Minibinder substitutions against a Xanthocytophaga carboxypeptidase regulatory-like domain

An isoleucine in a loop, followed by two threonines, marked the binding site on this target, a carboxypeptidase regulatory-like domain-containing protein from Xanthocytophaga. The sequence used may be a single domain of that protein. All structures and binding outcomes below were predictions, with no experimental affinity data behind them.

Target sequence: MKKAALGLLILTLLSFAFTTPKQITTTALRVTVLDDAGNIQEGAKVTLYKTQEDFEKEQNPVSAAQTTSNKGFVIFRSLEPKIYYVAVSKGDLDNSGGSTQTQELKSGAVNKVNIIIE

Starting binder, a helical miniprotein of 93 residues: SAQARENRQVFLENARQFRQNLQNWLNSDDGQQASPKTRQRAQRLLAEIEQRIQQAEGAGEPDEAFFGSPGYLKVLYRLAKEAIEIMADDDDQ

Predicted structure:
């Protein structure tokens, strides 16, 4: 590696250590939790995964699980414009018998999904 | 300094993207169906973003107090958070 290129690499690494990544994404996902009658569900635990494997093994969640508010939703921020996998539970109810993945998320938007637990 | 100039460039690139995303949302179906109050919040945020872009673009040397410290990051995160809260709000009657 040329000395100039090495110097630039070191400076870039130091900048990364003391600053935010160069791009802050506003891609987000709002997950609304419903029961099978269509009623919103407060107190549901929602966990987001990047891959089917991580979802199935319950490993490497995108962020800490969130609990739905009295409006029945949570918002995950700083996402990539990809498909995500959603695990939802409340008591004995979960979404394993229904939808577990999103559409491919639109970049720079708040994407919305409804997840039914039963 | 060189770091402050780079930080100003990071700020500008992100702020311009937030401006575009918010403008796109205002023109989207969701934005068109949002309440007048929510749309007004979006317009006020857009105005702040525009002002900050113009101030950062118009300065010769960057403000070291703002761009040589975490100040610019705090503003970027606040702007991003406010934009998301506006765009996520369905129920602003």
């Amino acid at each position: 590696m040329k000395k100039a290129a090495l110097g630039l690499l070191i400076l870039t690494l130091l900048s990364f250590a003391f600053t935010t990544p160069k791009q802050i994404t506003t891609t987000a996902l709002r997950v609304t939790v419903l029961d099978d009658a269509g009623n919103i569900q407060e107190g549901a635990k929602v966990t987001l995964y990047k891959t089917q494997e991580d979802f199935e093994k319950e490993q490497n969640p995108v962020s800490a699980a969130q609990t739905t508010s009295n409006k029945g939703f949570v918002i995950f921020r700083s996402l990539e414009p990809k498909i995500y996998y959603v695990a939802v539970s409340k008591g004995d109810l979960d979404n394993s018998g229904g939808s577990t993945q999103t559409q491919e998320l639109k970049s720079g938007a708040v994407n919305k999904v409804n997840i039914i637990i039963e | 300094s060189a770091q402050a100039r780079e930080n100003r460039q990071v700020f500008l690139e992100n702020a311009r993207q937030f401006r575009q995303n918010l403008q796109n949302w205002l023109n989207s179906d969701d934005g068109q169906q949002a309440s007048p109050k929510t749309r007004q919040r979006a317009q006020r945020l857009l105005a702040e973003i525009e002002q900050r872009i113009q101030q950062a673009e118009g300065a010769g040397e960057p403000d070291e107090a703002f761009f040589g410290s975490p100040g610019y990051l705090k503003v970027l995160y606040r702007l991003a958070k406010e934009a998301i809260e506006i765009m996520a709000d369905d129920d602003d009657q």

On the target, the loop residues Ile24, Thr25 and Thr26 lay beside strands carrying Val110 and the basic residues Arg30, Arg77 and Lys112. The binder approached mainly with helices 1 and 5. Each variant carried one substitution and was compared with the parent sequence, meaning the best design up to that point.

Variant 1. Gly71Asp replaced a glycine in binder helix 5 that had no steady contact with the target. The predicted effect was negative, and the glycine stayed. The variant could not be placed on the target with confidence, so contacts offered no explanation. Glycine tolerates tight spaces and unusual backbone angles, and the binder's own fold may have depended on that.

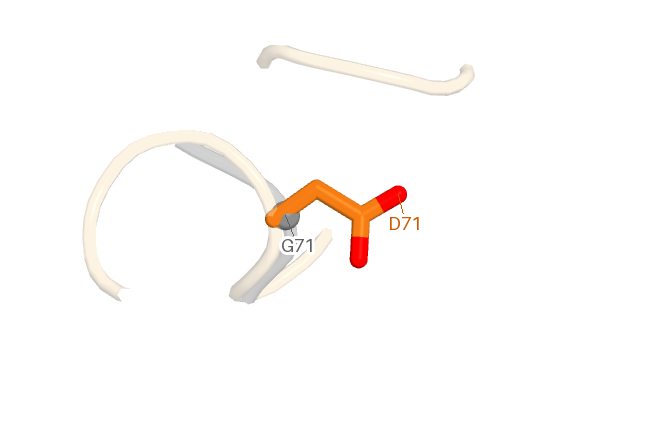
Gly71Asp laid onto the parent's pose, with no target residue near enough to draw; close-ups show the old side chain in gray, the new one in orange and target residues in blue. Throughout, dashed lines are the polar contacts of just the one model drawn; the description keeps to bonds found in a majority of the models.

Variant 2. Ala88Lys lengthened a helix 5 residue that packed against the target's Val110 and hydrogen-bonded through its backbone to the target's Arg30. The calculation disfavored it, and it was dropped. No reliable binding pose emerged. A long side chain probably did not fit where a methyl group had sat, and its positive charge may have been unwelcome near Arg30.

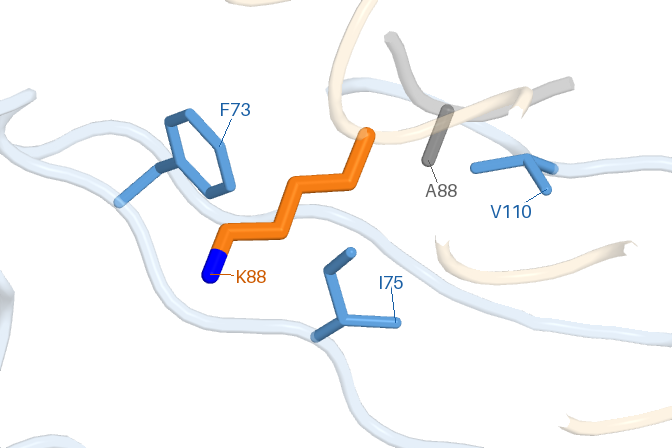
Ala88Lys laid onto the parent's pose, with target residues Phe73, Ile75 and Val110.

Variant 3. Asn21Asp changed an amide to a carboxylate in helix 1, where the asparagine hydrogen-bonded to the target's Thr26 and lay against its Gly108. Predicted affinity rose, and this became the parent sequence. Aspartate kept both contacts, while packing was lost from binder Asn14 to target Gln23 and from binder Asp90 to target Arg30. The contacts alone did not explain the gain, although a carboxylate may accept a stronger hydrogen bond from threonine.

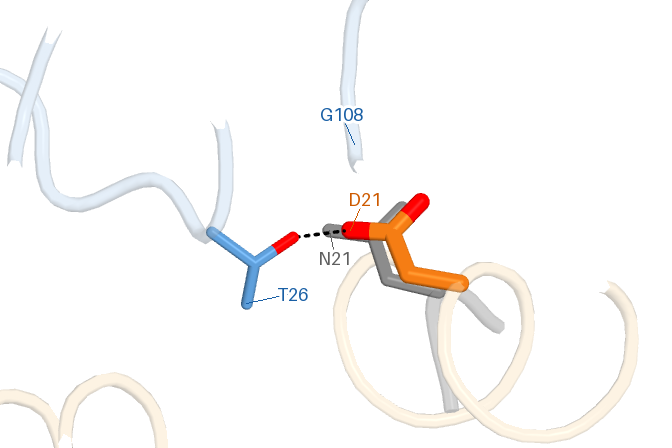
Asn21Asp with target residues Thr26 and Gly108.

Variant 4. Leu73Val shortened a helix 5 side chain that rested on the target's Pro21 in the current parent. The predicted effect was neutral, so leucine was retained. Valine no longer reached Pro21 and only grazed the target's Ile24, suggesting that the proline contact contributed little.

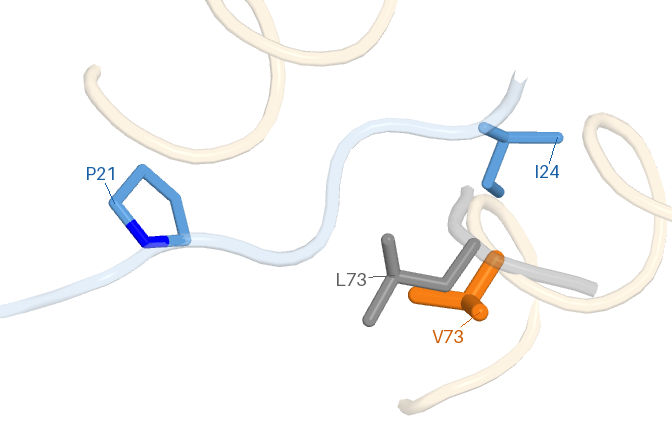
Leu73Val with target residues Pro21 and Ile24.

Variant 5. Phe18Pro removed a helix 1 aromatic ring that lay across the target's Ile24, Thr25 and Thr26. The variant scored far below the parent in the calculation and was discarded. Its position on the target was uncertain. Losing the broad ring probably left the loop poorly covered, and proline, which lacks a backbone amide hydrogen, may also have distorted the helix.

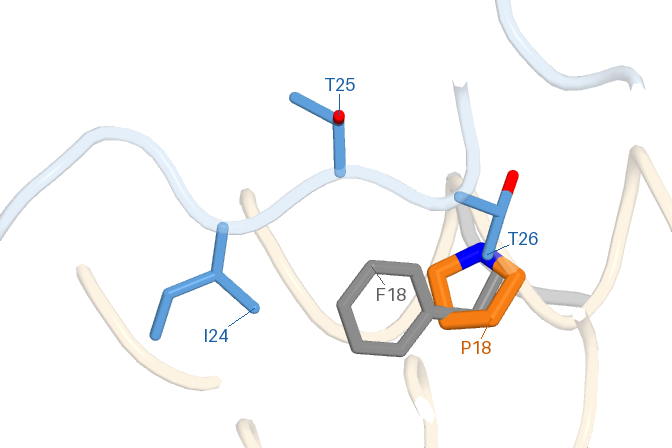
Phe18Pro laid onto the parent's pose, with target residues Ile24, Thr25 and Thr26.

Variant 6. Ala88Tyr put a phenol ring in place of the binder methyl group that touched the target's Val110. Predicted affinity fell sharply, and alanine remained. As with lysine, the model found no dependable pose. Because tyrosine is uncharged, size was the likelier problem shared by the two substitutions.

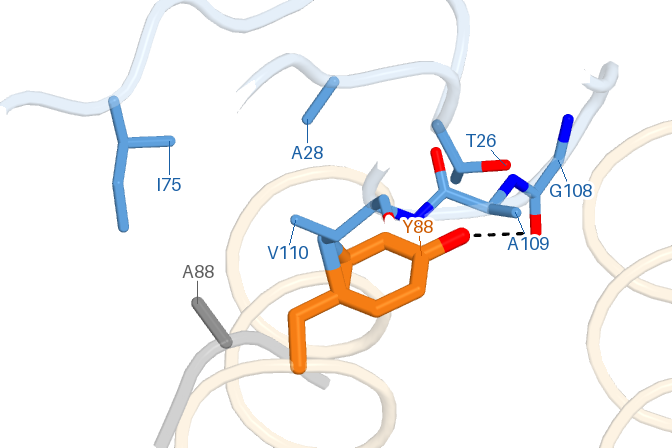
Ala88Tyr with target residues Thr26, Ala28, Ile75, Gly108, Ala109 and Val110.

Variant 7. Phe18Leu exchanged the binder ring covering the target's Ile24, Thr25 and Thr26 for a branched aliphatic side chain. It greatly underperformed the parent in silico and was not kept. No trustworthy complex was obtained. Leucine is hydrophobic and sits well in helices, so the result suggested that the size and flat shape of phenylalanine mattered, whether against the target or within the binder's fold.

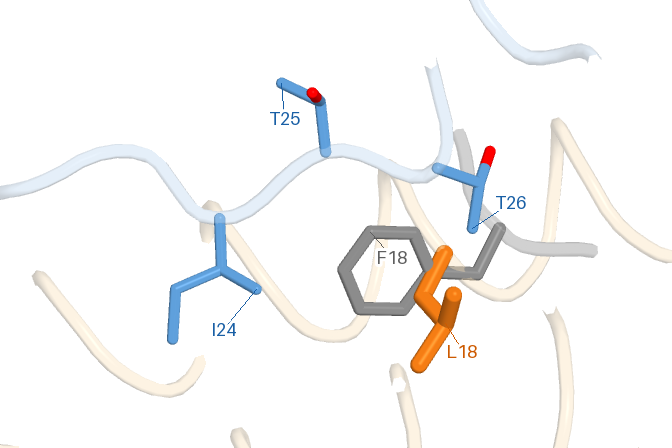
Phe18Leu with target residues Ile24, Thr25 and Thr26.

Variant 8. Lys81Asp reversed the charge of a helix 5 residue that had only marginal contact with the target's Arg77. The calculation favored the substitution, and it joined Asn21Asp in the parent sequence. The new aspartate formed a salt bridge with Arg77. The gain probably came from replacing two neighboring positive charges with an attractive pair.

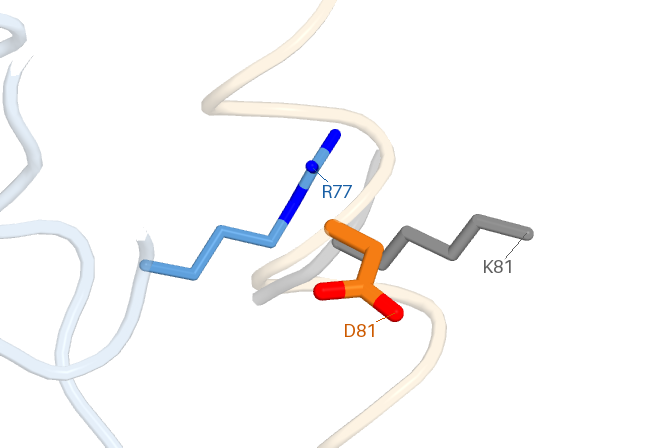
Lys81Asp with target residue Arg77.

Variant 9. Ala80Arg enlarged a helix 5 residue that only brushed the target's Ile24, Thr25 and Thr26. This variant outperformed the parent in silico and was carried forward. Arginine packed against all three loop residues and hydrogen-bonded to the target's Ser78. A larger polar side chain seemed to suit this spot, occupying room along the loop that alanine had left empty while also offering a hydrogen bond.

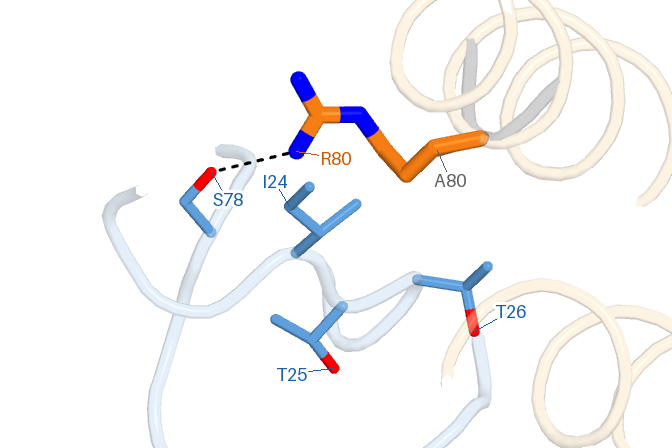
Ala80Arg, with the old binder laid onto the new pose, beside target residues Ile24, Thr25, Thr26 and Ser78.

Variant 10. Tyr77Ser took away a ring in binder helix 5 that packed on the target's Ile24. Predicted affinity fell, so tyrosine stayed. Serine made no lasting contact with the target, and binder Leu73 also lost its contact with target Pro21. Since that second contact had been dispensable in variant 4, reduced burial of the hydrophobic Ile24 was the more likely cause.

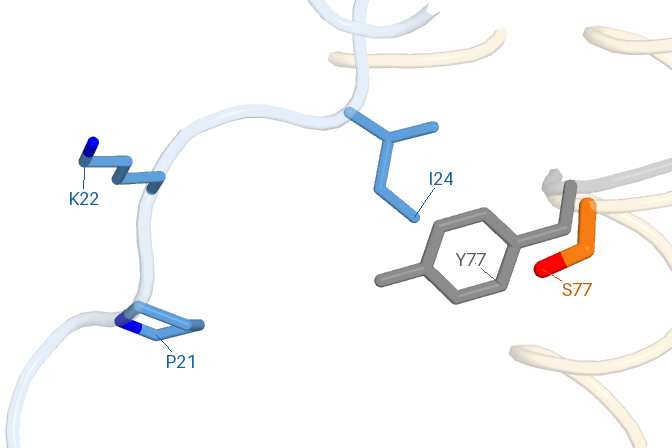
Tyr77Ser with target residues Pro21, Lys22 and Ile24.

Variant 11. Arg80Glu reversed the charge of the binder residue that ran along the target's Ile24, Thr25 and Thr26 and hydrogen-bonded to its Ser78. The predicted effect was negative, and arginine was retained. Glutamate made a salt bridge with the target's Lys22, packed on Thr25 and hydrogen-bonded to its backbone, but gave up Ile24, Thr26 and Ser78. Packing also disappeared from binder Leu73 to target Pro21 and from binder Ile84 to target Ala28. The new salt bridge apparently did not make up for poorer coverage of the loop.

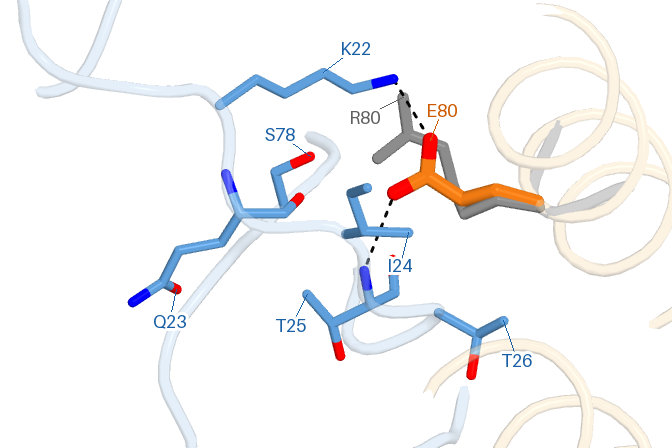
Arg80Glu with target residues Lys22, Gln23, Ile24, Thr25, Thr26 and Ser78.

Variant 12. Ala2Asp added a negative charge at the start of helix 1, where alanine had no persistent contact with the target. It scored about level with the parent in the calculation and was not adopted. Aspartate found no steady partner either, as expected for a position outside the interface.

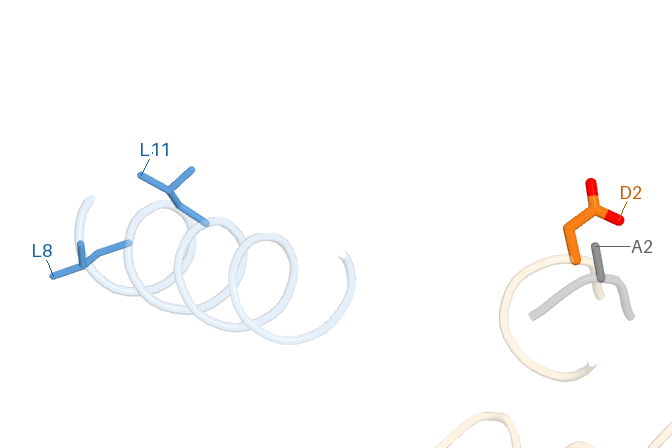
Ala2Asp with target residues Leu8 and Leu11.

Variant 13. Ala2Tyr placed an aromatic ring at the same binder position, again replacing an alanine without a regular target partner. Predicted affinity was essentially unchanged, and the parent stood. Tyrosine made glancing contact with the target's Leu13. Elsewhere, binder Ala88 gained packing on target Ile75 and binder Leu73 lost it on target Pro21. These peripheral shifts appeared to matter little.

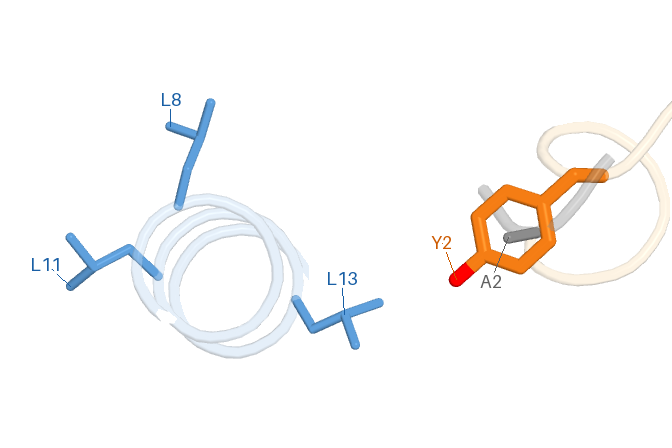
Ala2Tyr with target residues Leu8, Leu11 and Leu13.

Variant 14. Ala88Phe introduced a nonpolar ring where the binder's alanine touched the target's Val110 and made a backbone hydrogen bond to its Arg30. The calculation strongly disfavored it, and it was set aside. Phenylalanine packed on the target's Arg30, Phe73, Ile75 and Val110, but the hydrogen bond was gone. The ring probably held the helix away from the strands despite touching more residues, consistent with the results for lysine and tyrosine.

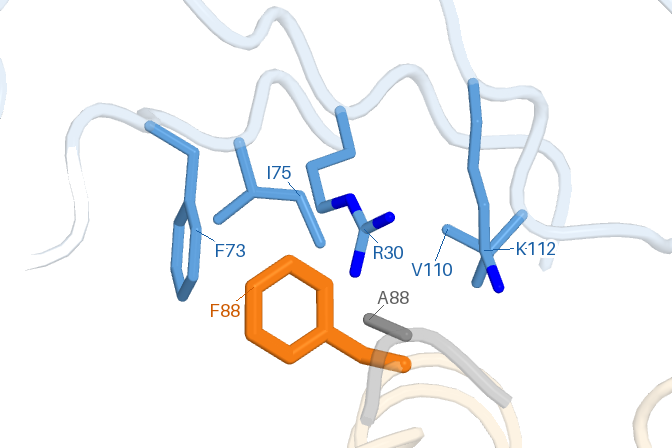
Ala88Phe with target residues Arg30, Phe73, Ile75, Val110 and Lys112.

Variant 15. Met87Ser shortened a helix 5 side chain that spanned the target's Thr26 and Val110. Predicted affinity fell steeply, and methionine was kept. Serine still touched Val110 but no longer reached Thr26. The flexible, nonpolar methionine probably filled the space between loop and strand, which a small hydroxyl-bearing residue could not do.

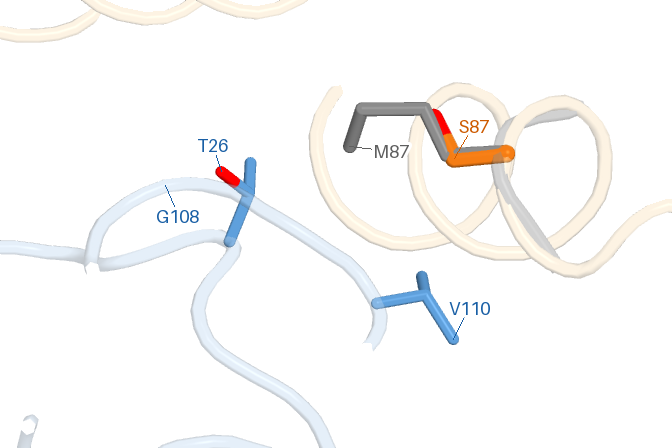
Met87Ser with target residues Thr26, Gly108 and Val110.

Variant 16. Glu6Leu swapped an acid for a hydrophobic residue early in helix 1, where glutamate had no stable target contact. The variant performed about as well as the parent in silico and was not carried forward. Leucine likewise failed to engage the target, so the added hydrophobic surface presumably had nothing to bury against.

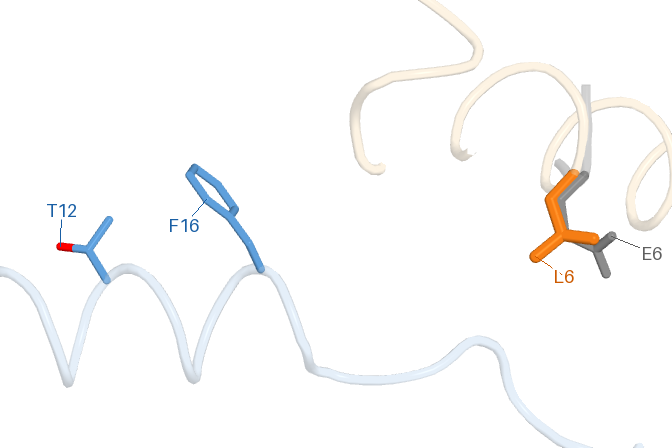
Glu6Leu with target residues Thr12 and Phe16.

Variant 17. Arg80Asn put a shorter, neutral amide in place of the binder arginine that contacted the target's Ile24, Thr25, Thr26 and Ser78. The predicted effect was negligible, and arginine stayed. Asparagine packed on Ile24 and hydrogen-bonded to the backbone of Thr25. As with glutamate, packing was lost from binder Leu73 to target Pro21 and from binder Ile84 to target Ala28, so those losses were unlikely to explain variant 11. Neither a positive charge nor the Ser78 bond seemed essential. What arginine and asparagine shared, and glutamate lacked, was contact with Ile24 and the absence of a negative charge.

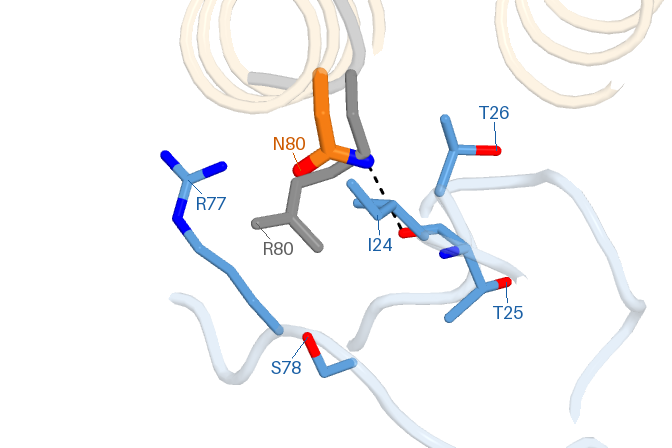
Arg80Asn with target residues Ile24, Thr25, Thr26, Arg77 and Ser78.

The best design overall was the one reached in variant 9, combining Asn21Asp, Lys81Asp and Ala80Arg. It scored far above the starting binder in the calculation, and its interface was predicted with confidence.

Final binder sequence: SAQARENRQVFLENARQFRQDLQNWLNSDDGQQASPKTRQRAQRLLAEIEQRIQQAEGAGEPDEAFFGSPGYLKVLYRLRDEAIEIMADDDDQ

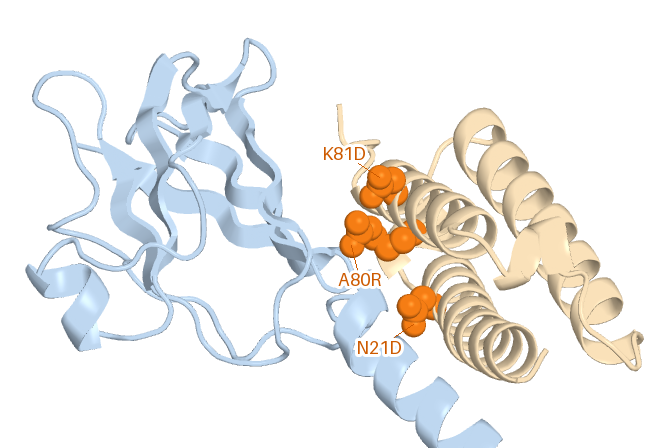
The whole final complex, with the target in pale blue, the binder in pale orange and the side chains that differ from the start as orange spheres.

The predictions favored a binder that covered the target's Ile24 to Thr26 loop and the nearby Val110 with well-fitted side chains. This called for aromatic rings at binder positions 18 and 77 and a long nonpolar residue such as methionine at 87. Binder Leu76 and Ile84 added packing in the model but were never varied. Position 80 did best with a polar, non-acidic residue able to touch Ile24, either arginine or asparagine. Position 88 was best left as alanine, small enough to allow a backbone hydrogen bond to the target's Arg30.

Around this center, the calculation favored aspartate at binder position 21, hydrogen-bonded to target Thr26, and at position 81, paired with target Arg77. Binder Asp30 and Asp90 made further, untested salt bridges to target Lys112 and Arg30, respectively. Acids were not favored everywhere, however, and predicted affinity fell with one at binder position 71 or 80. The other changes to avoid were bulk at 88 and smaller side chains at 18, 77 or 87, while the substitutions tried at 2, 6 and 73 made little predicted difference.